Engineer: The target is a DUF2922 domain-containing protein from Phascolarctobacterium: MEKVLQLVFKKADGKQKVLNVTDPRENVTAEEARTAMQSIVDSGVFNADGNALAEVVEARVRTTEVNVLK

The starting antibody Fv, with VH and VL each numbered sequentially: VH: QLQLQESGPGLVKPSETLTLTCTVSGGSISTLIILWVWIRQPPGKGLEWIGHIVFTVFTSYNPSLKSRVTVSVDTSKNQFSLKLNSVAATDTALYYCARILLKVENDNSYIWGQGTLVTVSS VL: QSALTQPASVSGSPGQSITISCTGTSSGEENLDYVSWYQQHPGKAPELMIYKVSNRASGVSDRFSGSKSGNTASLTISGLQAEDEADYYCSSFGEDNSIVFGGGTKLTVL

Structure prediction before any mutation:
């Protein structure tokens, strides 16, 4: 079972960017995630594909489970 | 006033795990809008970003090291750590920890530790 | 494999001015508005010289200046002195919440 925390931003050009965080802290809350993401946006220091991250869209956890048959 | 000090083994055997700790003094590791960063420099080579953690929650790693690296925080000890799995001779380097403020307003936004040499040898 | 490209070496004579370039990728993924420059003498840790393109760190001589034009940042050292002989690295923020270093430039004072 693999868990990935996905941070979804909107770039200055209107397109989305997903940052994947592997091995996330087990008790990350939505409020903590959104606060940290907003801090990243407000800093203005990071680019994605030549565009600044402009807006927080969402944070989500994707869980992958593989059940082997046989 | 804020100071960073790396600590850990100076010698690690091939295929083993390297663990380094950065101790933060003169300030809190839990401060918002801060990157806690690991950087290395192989002998005679350039500086290489290894990875960092933002707000004790979000990690980001150099793609070339991503499968082997973990950065973590221990707020109770005011420390952050680097774990690099399956080391080889090419992982021999000076290892630095650093703090970078996301709001870059002055030279205090960039603080580095003194560096610690790690040699990977049998 | 650095996303910030620097010349491997530059040289100058005492009293001259030299410039070290730091060029981002053609896609412009690096945020050169936040480029910093480090000086590293042999056997020593890197020291911050310039941050946010053109701001000198505390105690850095005004012989050091930084600038940016398009996708290239530059470090200029005027009145070159023997003690300026060192390695110089640029750094900035890159894609995917990353930090990027240039490959480094060896400055030789002849």
């Amino acid at each position: 079972m693999e868990k990935v925390l996905q941070l979804v931003f909107k770039k200055a050009d209107g397109k989305q960017k997903v940052l994947n965080v592997t091995d996330p802290r087990e008790n990350v809350t939505a409020e903590e995630a959104r606060t940290a993401m907003q801090s990243i946006v407000d800093s203005g220091v990071f680019n994605a594909d030549g565009n600044a991250l402009a807006e927080v869209v969402e944070a989500r956890v994707r869980t992958t489970e593989v059940n082997v048959l046989k | 006033q804020l100071q960073l000090q790396e600590s850990g083994p100076g010698l690690v055997k091939p295929s083993e795990t390297l663990t380094l700790t950065c101790t933060v003094s003169g300030g809190s590791i839990s401060t918002l809008i801060i990157l806690w960063v690991w950087i290395r420099q192989p002998p005679g080579k350039g500086l290489e970003w290894i990875g960092h953690i933002v707000f004790t929650v979000f990690t980001s790693y150099n793609p070339s090291l991503k499968s082997r690296v973990t950065v973590s925080v221990d707020t109770s000890k005011n420390q952050f750590s680097l774990k690099l799995n399956s080391v080889a001779a090419t992982d021999t380097a000076l290892y630095y920890c650093a703090r970078i403020l996301l709001k870059v307003e002055n030279d205090n936004s960039y603080i580095w530790g003194q560096g610690t040499l790690v040699t990977v040898s049998s | 494999q650095s996303a910030l490209t620097q010349p491997a070496s530059v040289s100058g004579s005492p009293g001259q001015s030299i410039t070290i370039s730091c060029t981002g990728t053609s896609s412009g993924e690096e945020n050169l508005d936040y480029v910093s420059w480090y000086q590293q003498h042999p056997g020593k840790a890197p020291e911050l010289m310039i941050y946010k393109v053109s701001n000198r760190a505390s105690g850095v001589s005004d012989r050091f200046s930084g600038s940016k034009s398009g996708n290239t940042a530059s470090l200029t050292i005027s009145g070159l002195q023997a003690e300026d002989e060192a390695d110089y690295y640029c750094s900035s923020f890159g894609e995917d919440n990353s930090i990027v270093f240039g490959g480094g430039t060896k400055l030789t004072v002849l």

All structures and binding effects here are computed rather than measured.

The first design has valine in place of VH Leu102, which rests against target Phe46. How does that change affinity?

Analyst: It probably lowers it, by the prediction, so the starting design stays as the reference, our best so far. The variant cannot be placed reliably on the target, so its contacts are unknown. Valine may be too short to reach Phe46.

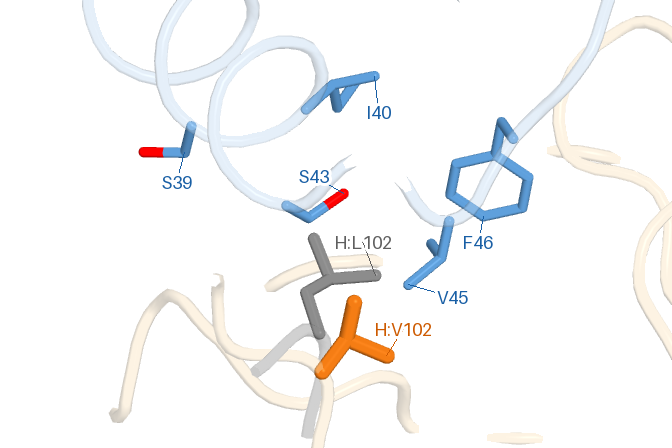
Valine (orange) in place of VH Leu102 (gray), overlaid on the earlier design's pose, with target Ser39, Ile40, Ser43, Val45 and Phe46 in blue. Only one of the repeated predictions is pictured each time, with dashes for its possible hydrogen bonds; the description keeps to bonds found in a majority of the models.

Engineer: VH Ser60 has no consistent contact with the target. Would you keep or drop phenylalanine in its place?

Analyst: Keep it; predicted binding improves, and this becomes the reference. The ring lies against target Val21, probably covering nonpolar surface that a small, polar serine leaves open.

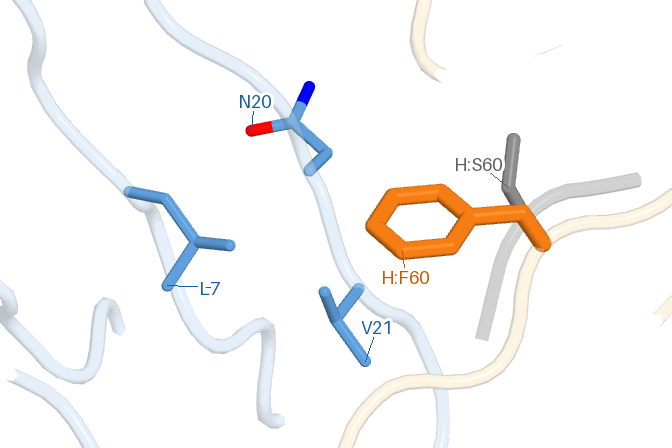
Phenylalanine in place of VH Ser60, with target Leu7, Asn20 and Val21.

Engineer: VL Asn31 hydrogen-bonds to the backbone of target Gly44 and Val45 and sits against Val45 and Asn47. How does valine in its place rank against the reference?

Analyst: The reference is predicted to bind more strongly. Valine only grazes target Gly44 and Asn47, and the salt bridge from VL Glu95 to target Lys17 disappears. Its side chain cannot form hydrogen bonds, which likely contributes.

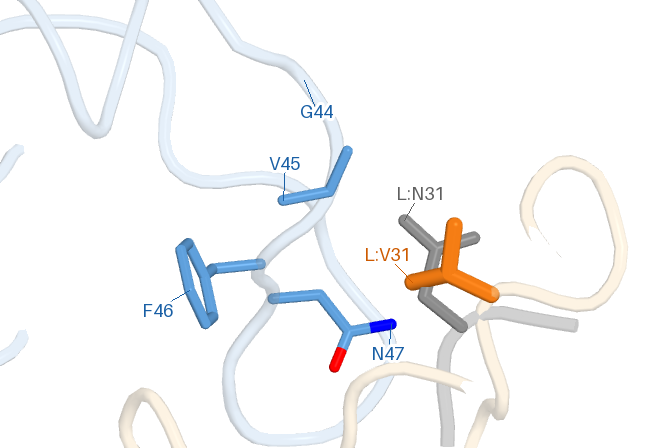
Valine in place of VL Asn31, with target Gly44, Val45, Phe46 and Asn47.

Engineer: Does tyrosine in place of VH Thr56, which just brushes target Arg25, reduce affinity?

Analyst: No, computed affinity stays about level, and threonine remains. Tyrosine only skims target Arg25 and Glu32, so its ring probably buries little. A new contact between VH Leu32 and target Thr35 brings no evident gain.

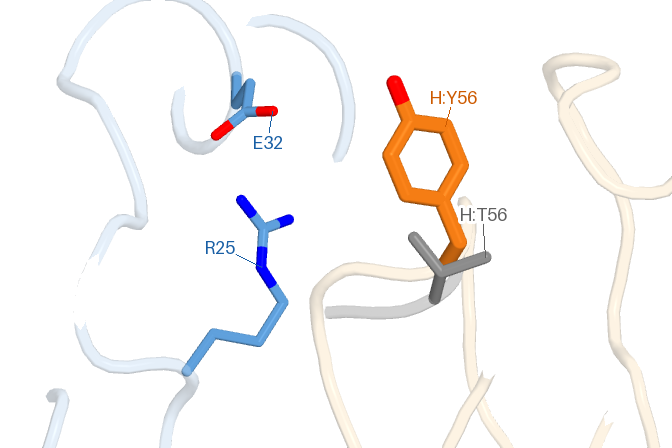
Tyrosine in place of VH Thr56, with target Arg25 and Glu32.

Engineer: Is the binder improved by leucine in place of VH Phe60, the ring against target Val21?

Analyst: It appears not; modelled binding worsens. Leucine hardly reaches Val21, and VH Phe58 loses contact with target Ala33 and Met37. Being nonpolar seems insufficient here without the ring's size, so phenylalanine stays.

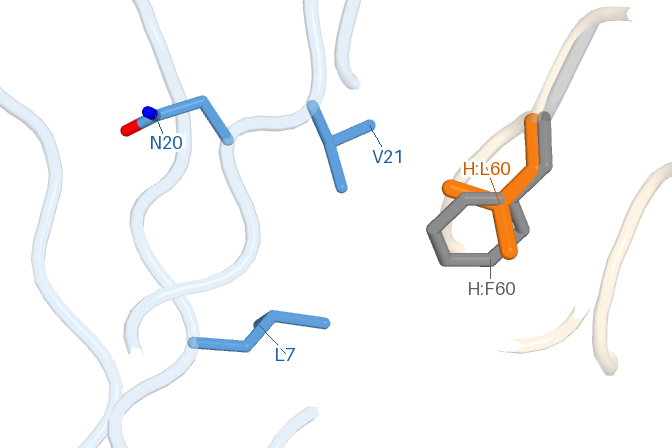
Leucine in place of VH Phe60, with target Leu7, Asn20 and Val21.

Engineer: VH Phe58 nestles among target Leu5, Leu7, Val21, Ala33, Ala36 and Met37. Does leucine in its place reduce affinity?

Analyst: No, predicted affinity increases, making this the reference. Leucine retains target Leu7, Ala36 and Met37. VH Phe60 shifts from target Val21 to Leu7, VH Leu32 meets target Thr35, and VH Val57 meets target Glu32. A smaller side chain may let the whole loop settle better between the target's helix and strands.

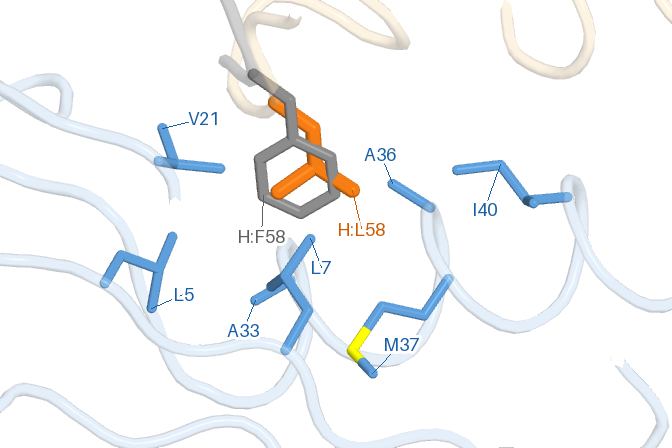
Leucine in place of VH Phe58, with target Leu5, Leu7, Val21, Ala33, Ala36 and Met37.

Engineer: VH Phe55 lies on Glu32 and Ala36 of the target helix. How does asparagine in its place change affinity?

Analyst: It is expected to raise it, and the mutation carries forward. Asparagine keeps the Ala36 contact and hydrogen-bonds to target Ser39, while VH Leu102 trades target Ile40 for Ser39. Pairing an amide with that hydroxyl plausibly outweighs two losses: the contact of VH Leu32 with target Thr35, and a hydrogen bond from VH Thr56 to target Arg25.

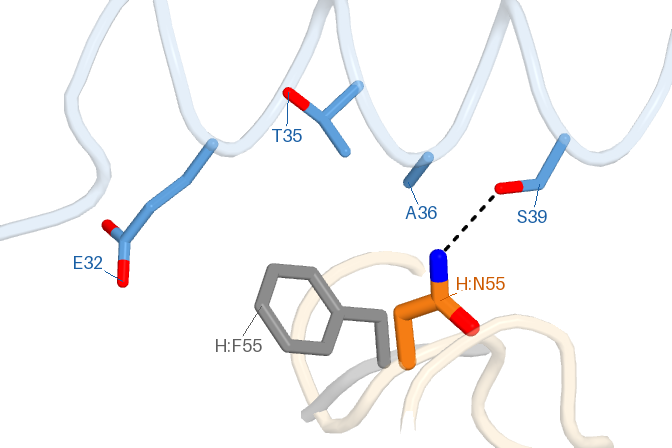
Asparagine in place of VH Phe55, with target Glu32, Thr35, Ala36 and Ser39.

Engineer: VL Tyr34 leans on target Val45. Would you keep or drop a design with methionine in its place?

Analyst: Drop it; predicted binding suffers. Methionine still meets Val45, so the contacts don't explain the decline.

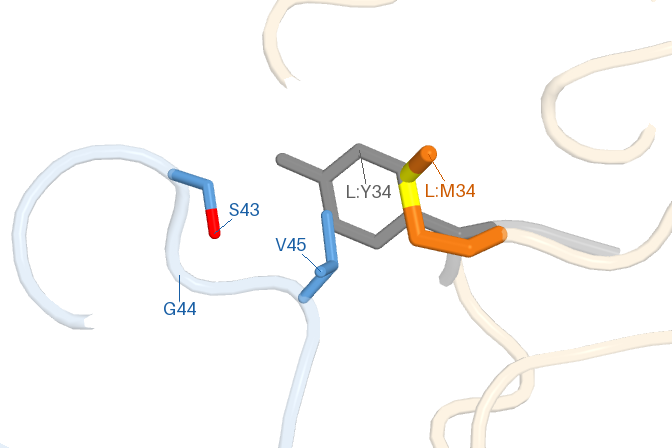
Methionine in place of VL Tyr34, with target Ser43, Gly44 and Val45.

Engineer: Rank glycine in place of VL Ser98, which grazes target Phe46, against the reference. Which binds more strongly?

Analyst: Neither; they look equivalent in the predictions, and serine stays. Glycine touches Phe46 just as lightly, though VH Leu102 gains contact with that target ring. The serine side chain probably contributes little.

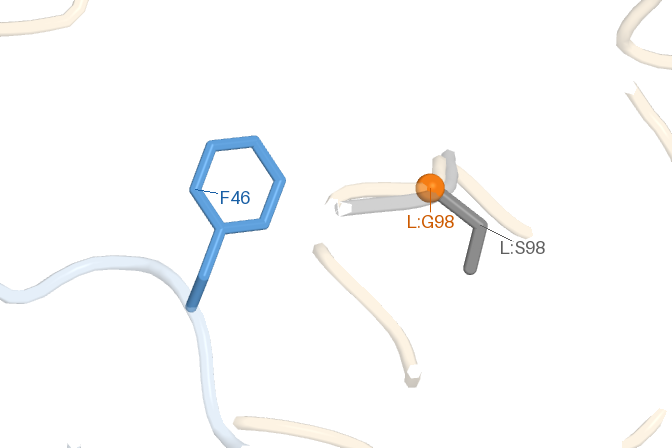
Glycine in place of VL Ser98, with target Phe46.

Engineer: Back at the contact with target Val45, does leucine in place of VL Tyr34 reduce affinity?

Analyst: Yes, it reduces computed affinity, so tyrosine stays. Leucine also rests on Val45, and VL Glu29 and Asp96 gain backbone hydrogen bonds with target Asn47. However, VL Asn31 no longer sits against target Val45, which may be part of the cost.

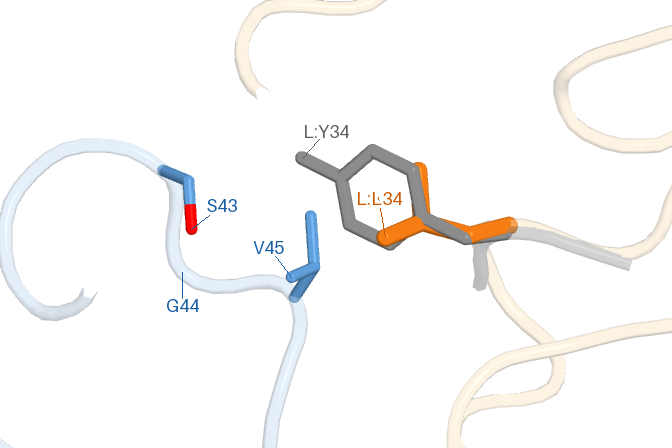
Leucine in place of VL Tyr34, with target Ser43, Gly44 and Val45.

Engineer: Now take phenylalanine in place of VH Tyr61, which skims target Thr22, together with leucine in place of VL Phe93, which covers target Val45 and Phe46. Is the binder improved?

Analyst: It appears not; predicted binding is far worse, and both are dropped. VH Phe61 has no lasting target contact, VL Leu93 keeps both partners, and VH Leu102 gains target Phe46. These contacts don't account for so large a fall, and neither mutation can be blamed alone.

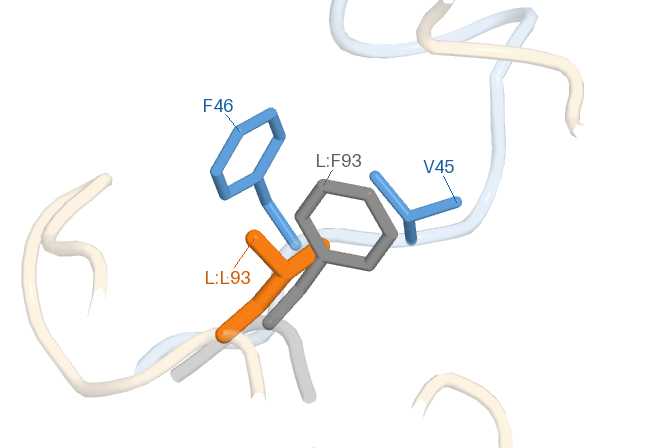
Leucine in place of VL Phe93, with target Val45 and Phe46.

Engineer: VH Val54 contacts target Ile40. Does leucine in its place reduce affinity?

Analyst: No, modelled affinity seems steady, and valine stays. Leucine reaches target Ala36 as well as Ile40, and VH Leu102 gains target Phe46, but VH Phe60 gives up target Leu19 and Ile40 for Val21. The gains and losses may cancel.

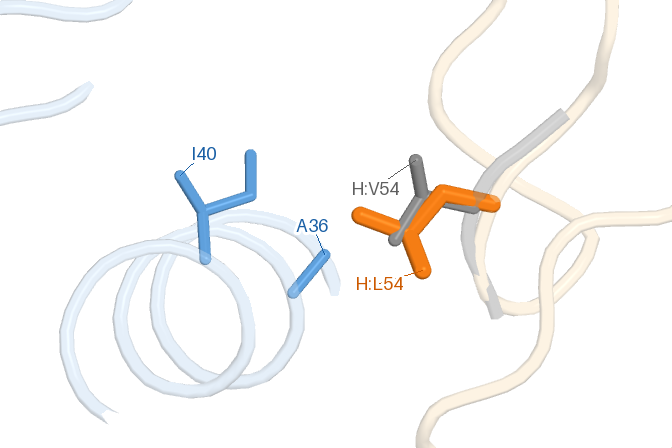
Leucine in place of VH Val54, with target Ala36 and Ile40.

Engineer: How does arginine in place of VH Leu35, which lightly touches target Phe46, change affinity?

Analyst: It is predicted to lower it sharply, so leucine remains. Arginine only brushes target Val45 and Phe46. VH Val54, Val57 and Phe60 lose target Ile40, Val28 and Leu7 respectively, while VH Phe60, Leu102 and Lys103 gain target Val21, Phe46 and Ser43. A bulky charge beside nonpolar residues probably sheds water without finding a partner, and may disturb the fit.

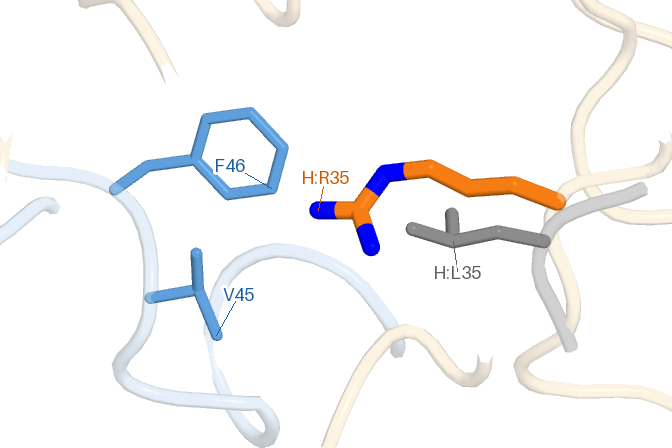
Arginine in place of VH Leu35, with target Val45 and Phe46.

Engineer: VL Asn97 sits against target Phe46. Would you keep or drop valine in its place?

Analyst: Keep it; computed binding improves, giving a new reference. Valine contacts both target Ile40 and Phe46. VH Leu102 also gains that ring, and VL Asp96 forms a backbone-to-backbone hydrogen bond with target Asn47. This greasy patch likely suits a hydrocarbon better than an amide.

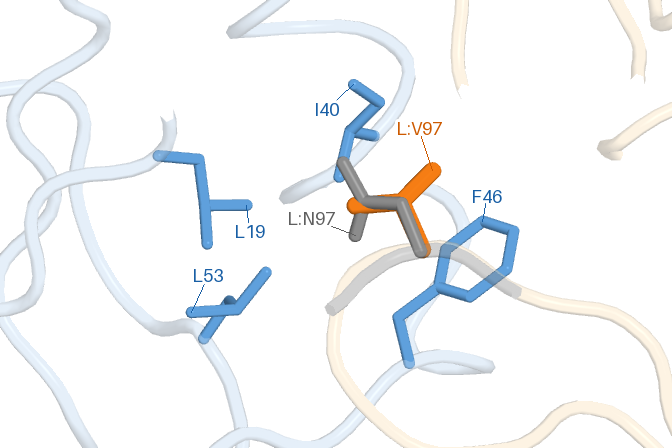
Valine in place of VL Asn97, with target Leu19, Ile40, Phe46 and Leu53.

Engineer: Which binds more strongly, this reference or a design with valine in place of VL Tyr34, the ring on target Val45?

Analyst: Neither; they are predicted to be about equal, so tyrosine remains. Valine holds the Val45 contact, and VL Glu29 gains a backbone hydrogen bond to target Asn47. Methionine and leucine reach Val45 too, so that contact doesn't explain why only valine is tolerated. Its shape could matter, as could the changed reference.

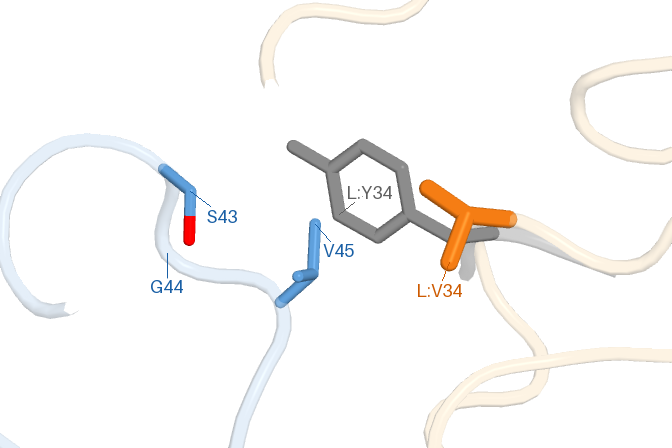
Valine in place of VL Tyr34, with target Ser43, Gly44 and Val45.

Engineer: VH Ile33 only just reaches target Ser39. Does valine in its place reduce affinity?

Analyst: No, it leaves expected affinity about as is, and it isn't adopted. Valine sits more snugly on Ser39, and VH Thr56 gains a backbone hydrogen bond to target Arg25, while VL Asp96 loses its bond with target Asn47. That may be an even trade.

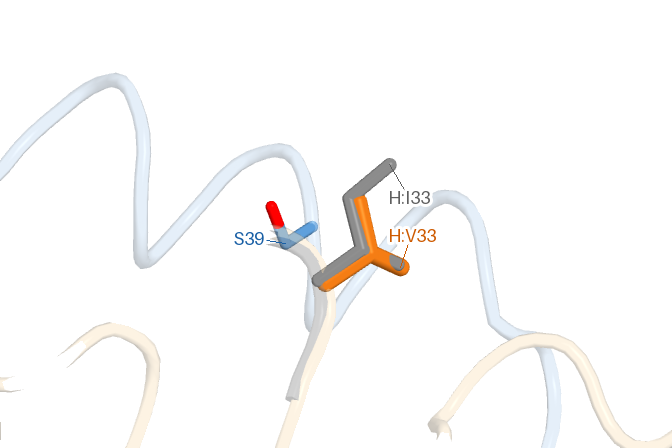
Valine in place of VH Ile33, with target Ser39.

Engineer: Consider aspartate in place of VH Ile33 along with phenylalanine in place of VL Asn31. The isoleucine grazes target Ser39; the asparagine rests on target Val45 and bonds to the backbone there and at Gly44. Is the binder improved?

Analyst: It appears so in the predictions, and both carry forward. VH Asp33 hydrogen-bonds to target Ser39, VL Phe31 lies against target Asn47, and VL Glu95 bonds to the backbone of target Gly50. These gains may outweigh losing the asparagine's bonds, a backbone bond from VL Gly28 to target Asn47, and the salt bridge from VL Asp96 to target Lys17. Neither mutation appears alone, so the credit can't be divided.

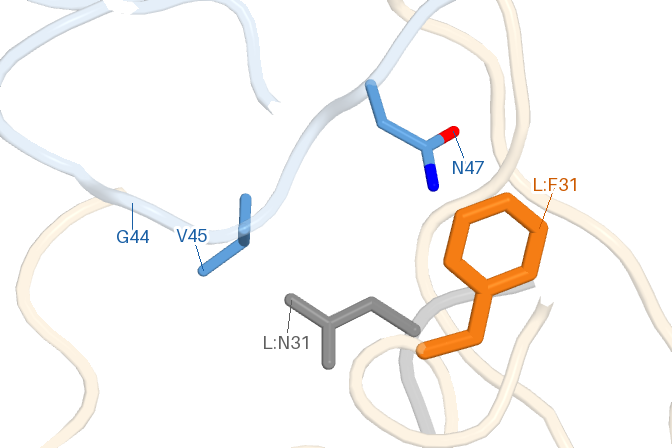
Phenylalanine in place of VL Asn31, with target Gly44, Val45 and Asn47.

Engineer: Which design is best overall?

Analyst: That last one, which has a confidently modelled interface and is predicted to bind far better than the start: VH: QLQLQESGPGLVKPSETLTLTCTVSGGSISTLDILWVWIRQPPGKGLEWIGHIVNTVLTFYNPSLKSRVTVSVDTSKNQFSLKLNSVAATDTALYYCARILLKVENDNSYIWGQGTLVTVSS VL: QSALTQPASVSGSPGQSITISCTGTSSGEEFLDYVSWYQQHPGKAPELMIYKVSNRASGVSDRFSGSKSGNTASLTISGLQAEDEADYYCSSFGEDVSIVFGGGTKLTVL

It carries VH Asp33, Asn55, Leu58 and Phe60, and VL Phe31 and Val97.

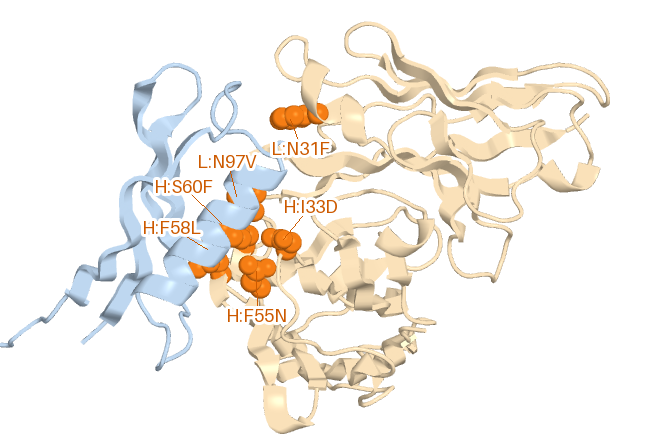
The final complex, with the target pale blue, the binder pale orange and side chains that differ from the start as orange spheres.

Engineer: What does this target want from a binder?

Analyst: The predictions favor well-fitted nonpolar side chains on two adjoining patches. Across target Leu7, Leu19, Val21, Ala36, Met37 and Ile40, they prefer leucine at VH 58 and phenylalanine at VH 60, with valine or leucine at VH 54. Around target Val45 and Phe46, they favor VH Leu102, VL Phe93 and VL Val97, with tyrosine or valine at VL 34. Target Ser39 suits hydrogen-bonding partners: VH Asn55, and VH Asp33 when paired with VL Phe31.

They argue against shrinking VH Leu102 or Phe60, and against arginine at VH 35, valine at VL 31, methionine or leucine at VL 34, and VH Phe61 combined with VL Leu93.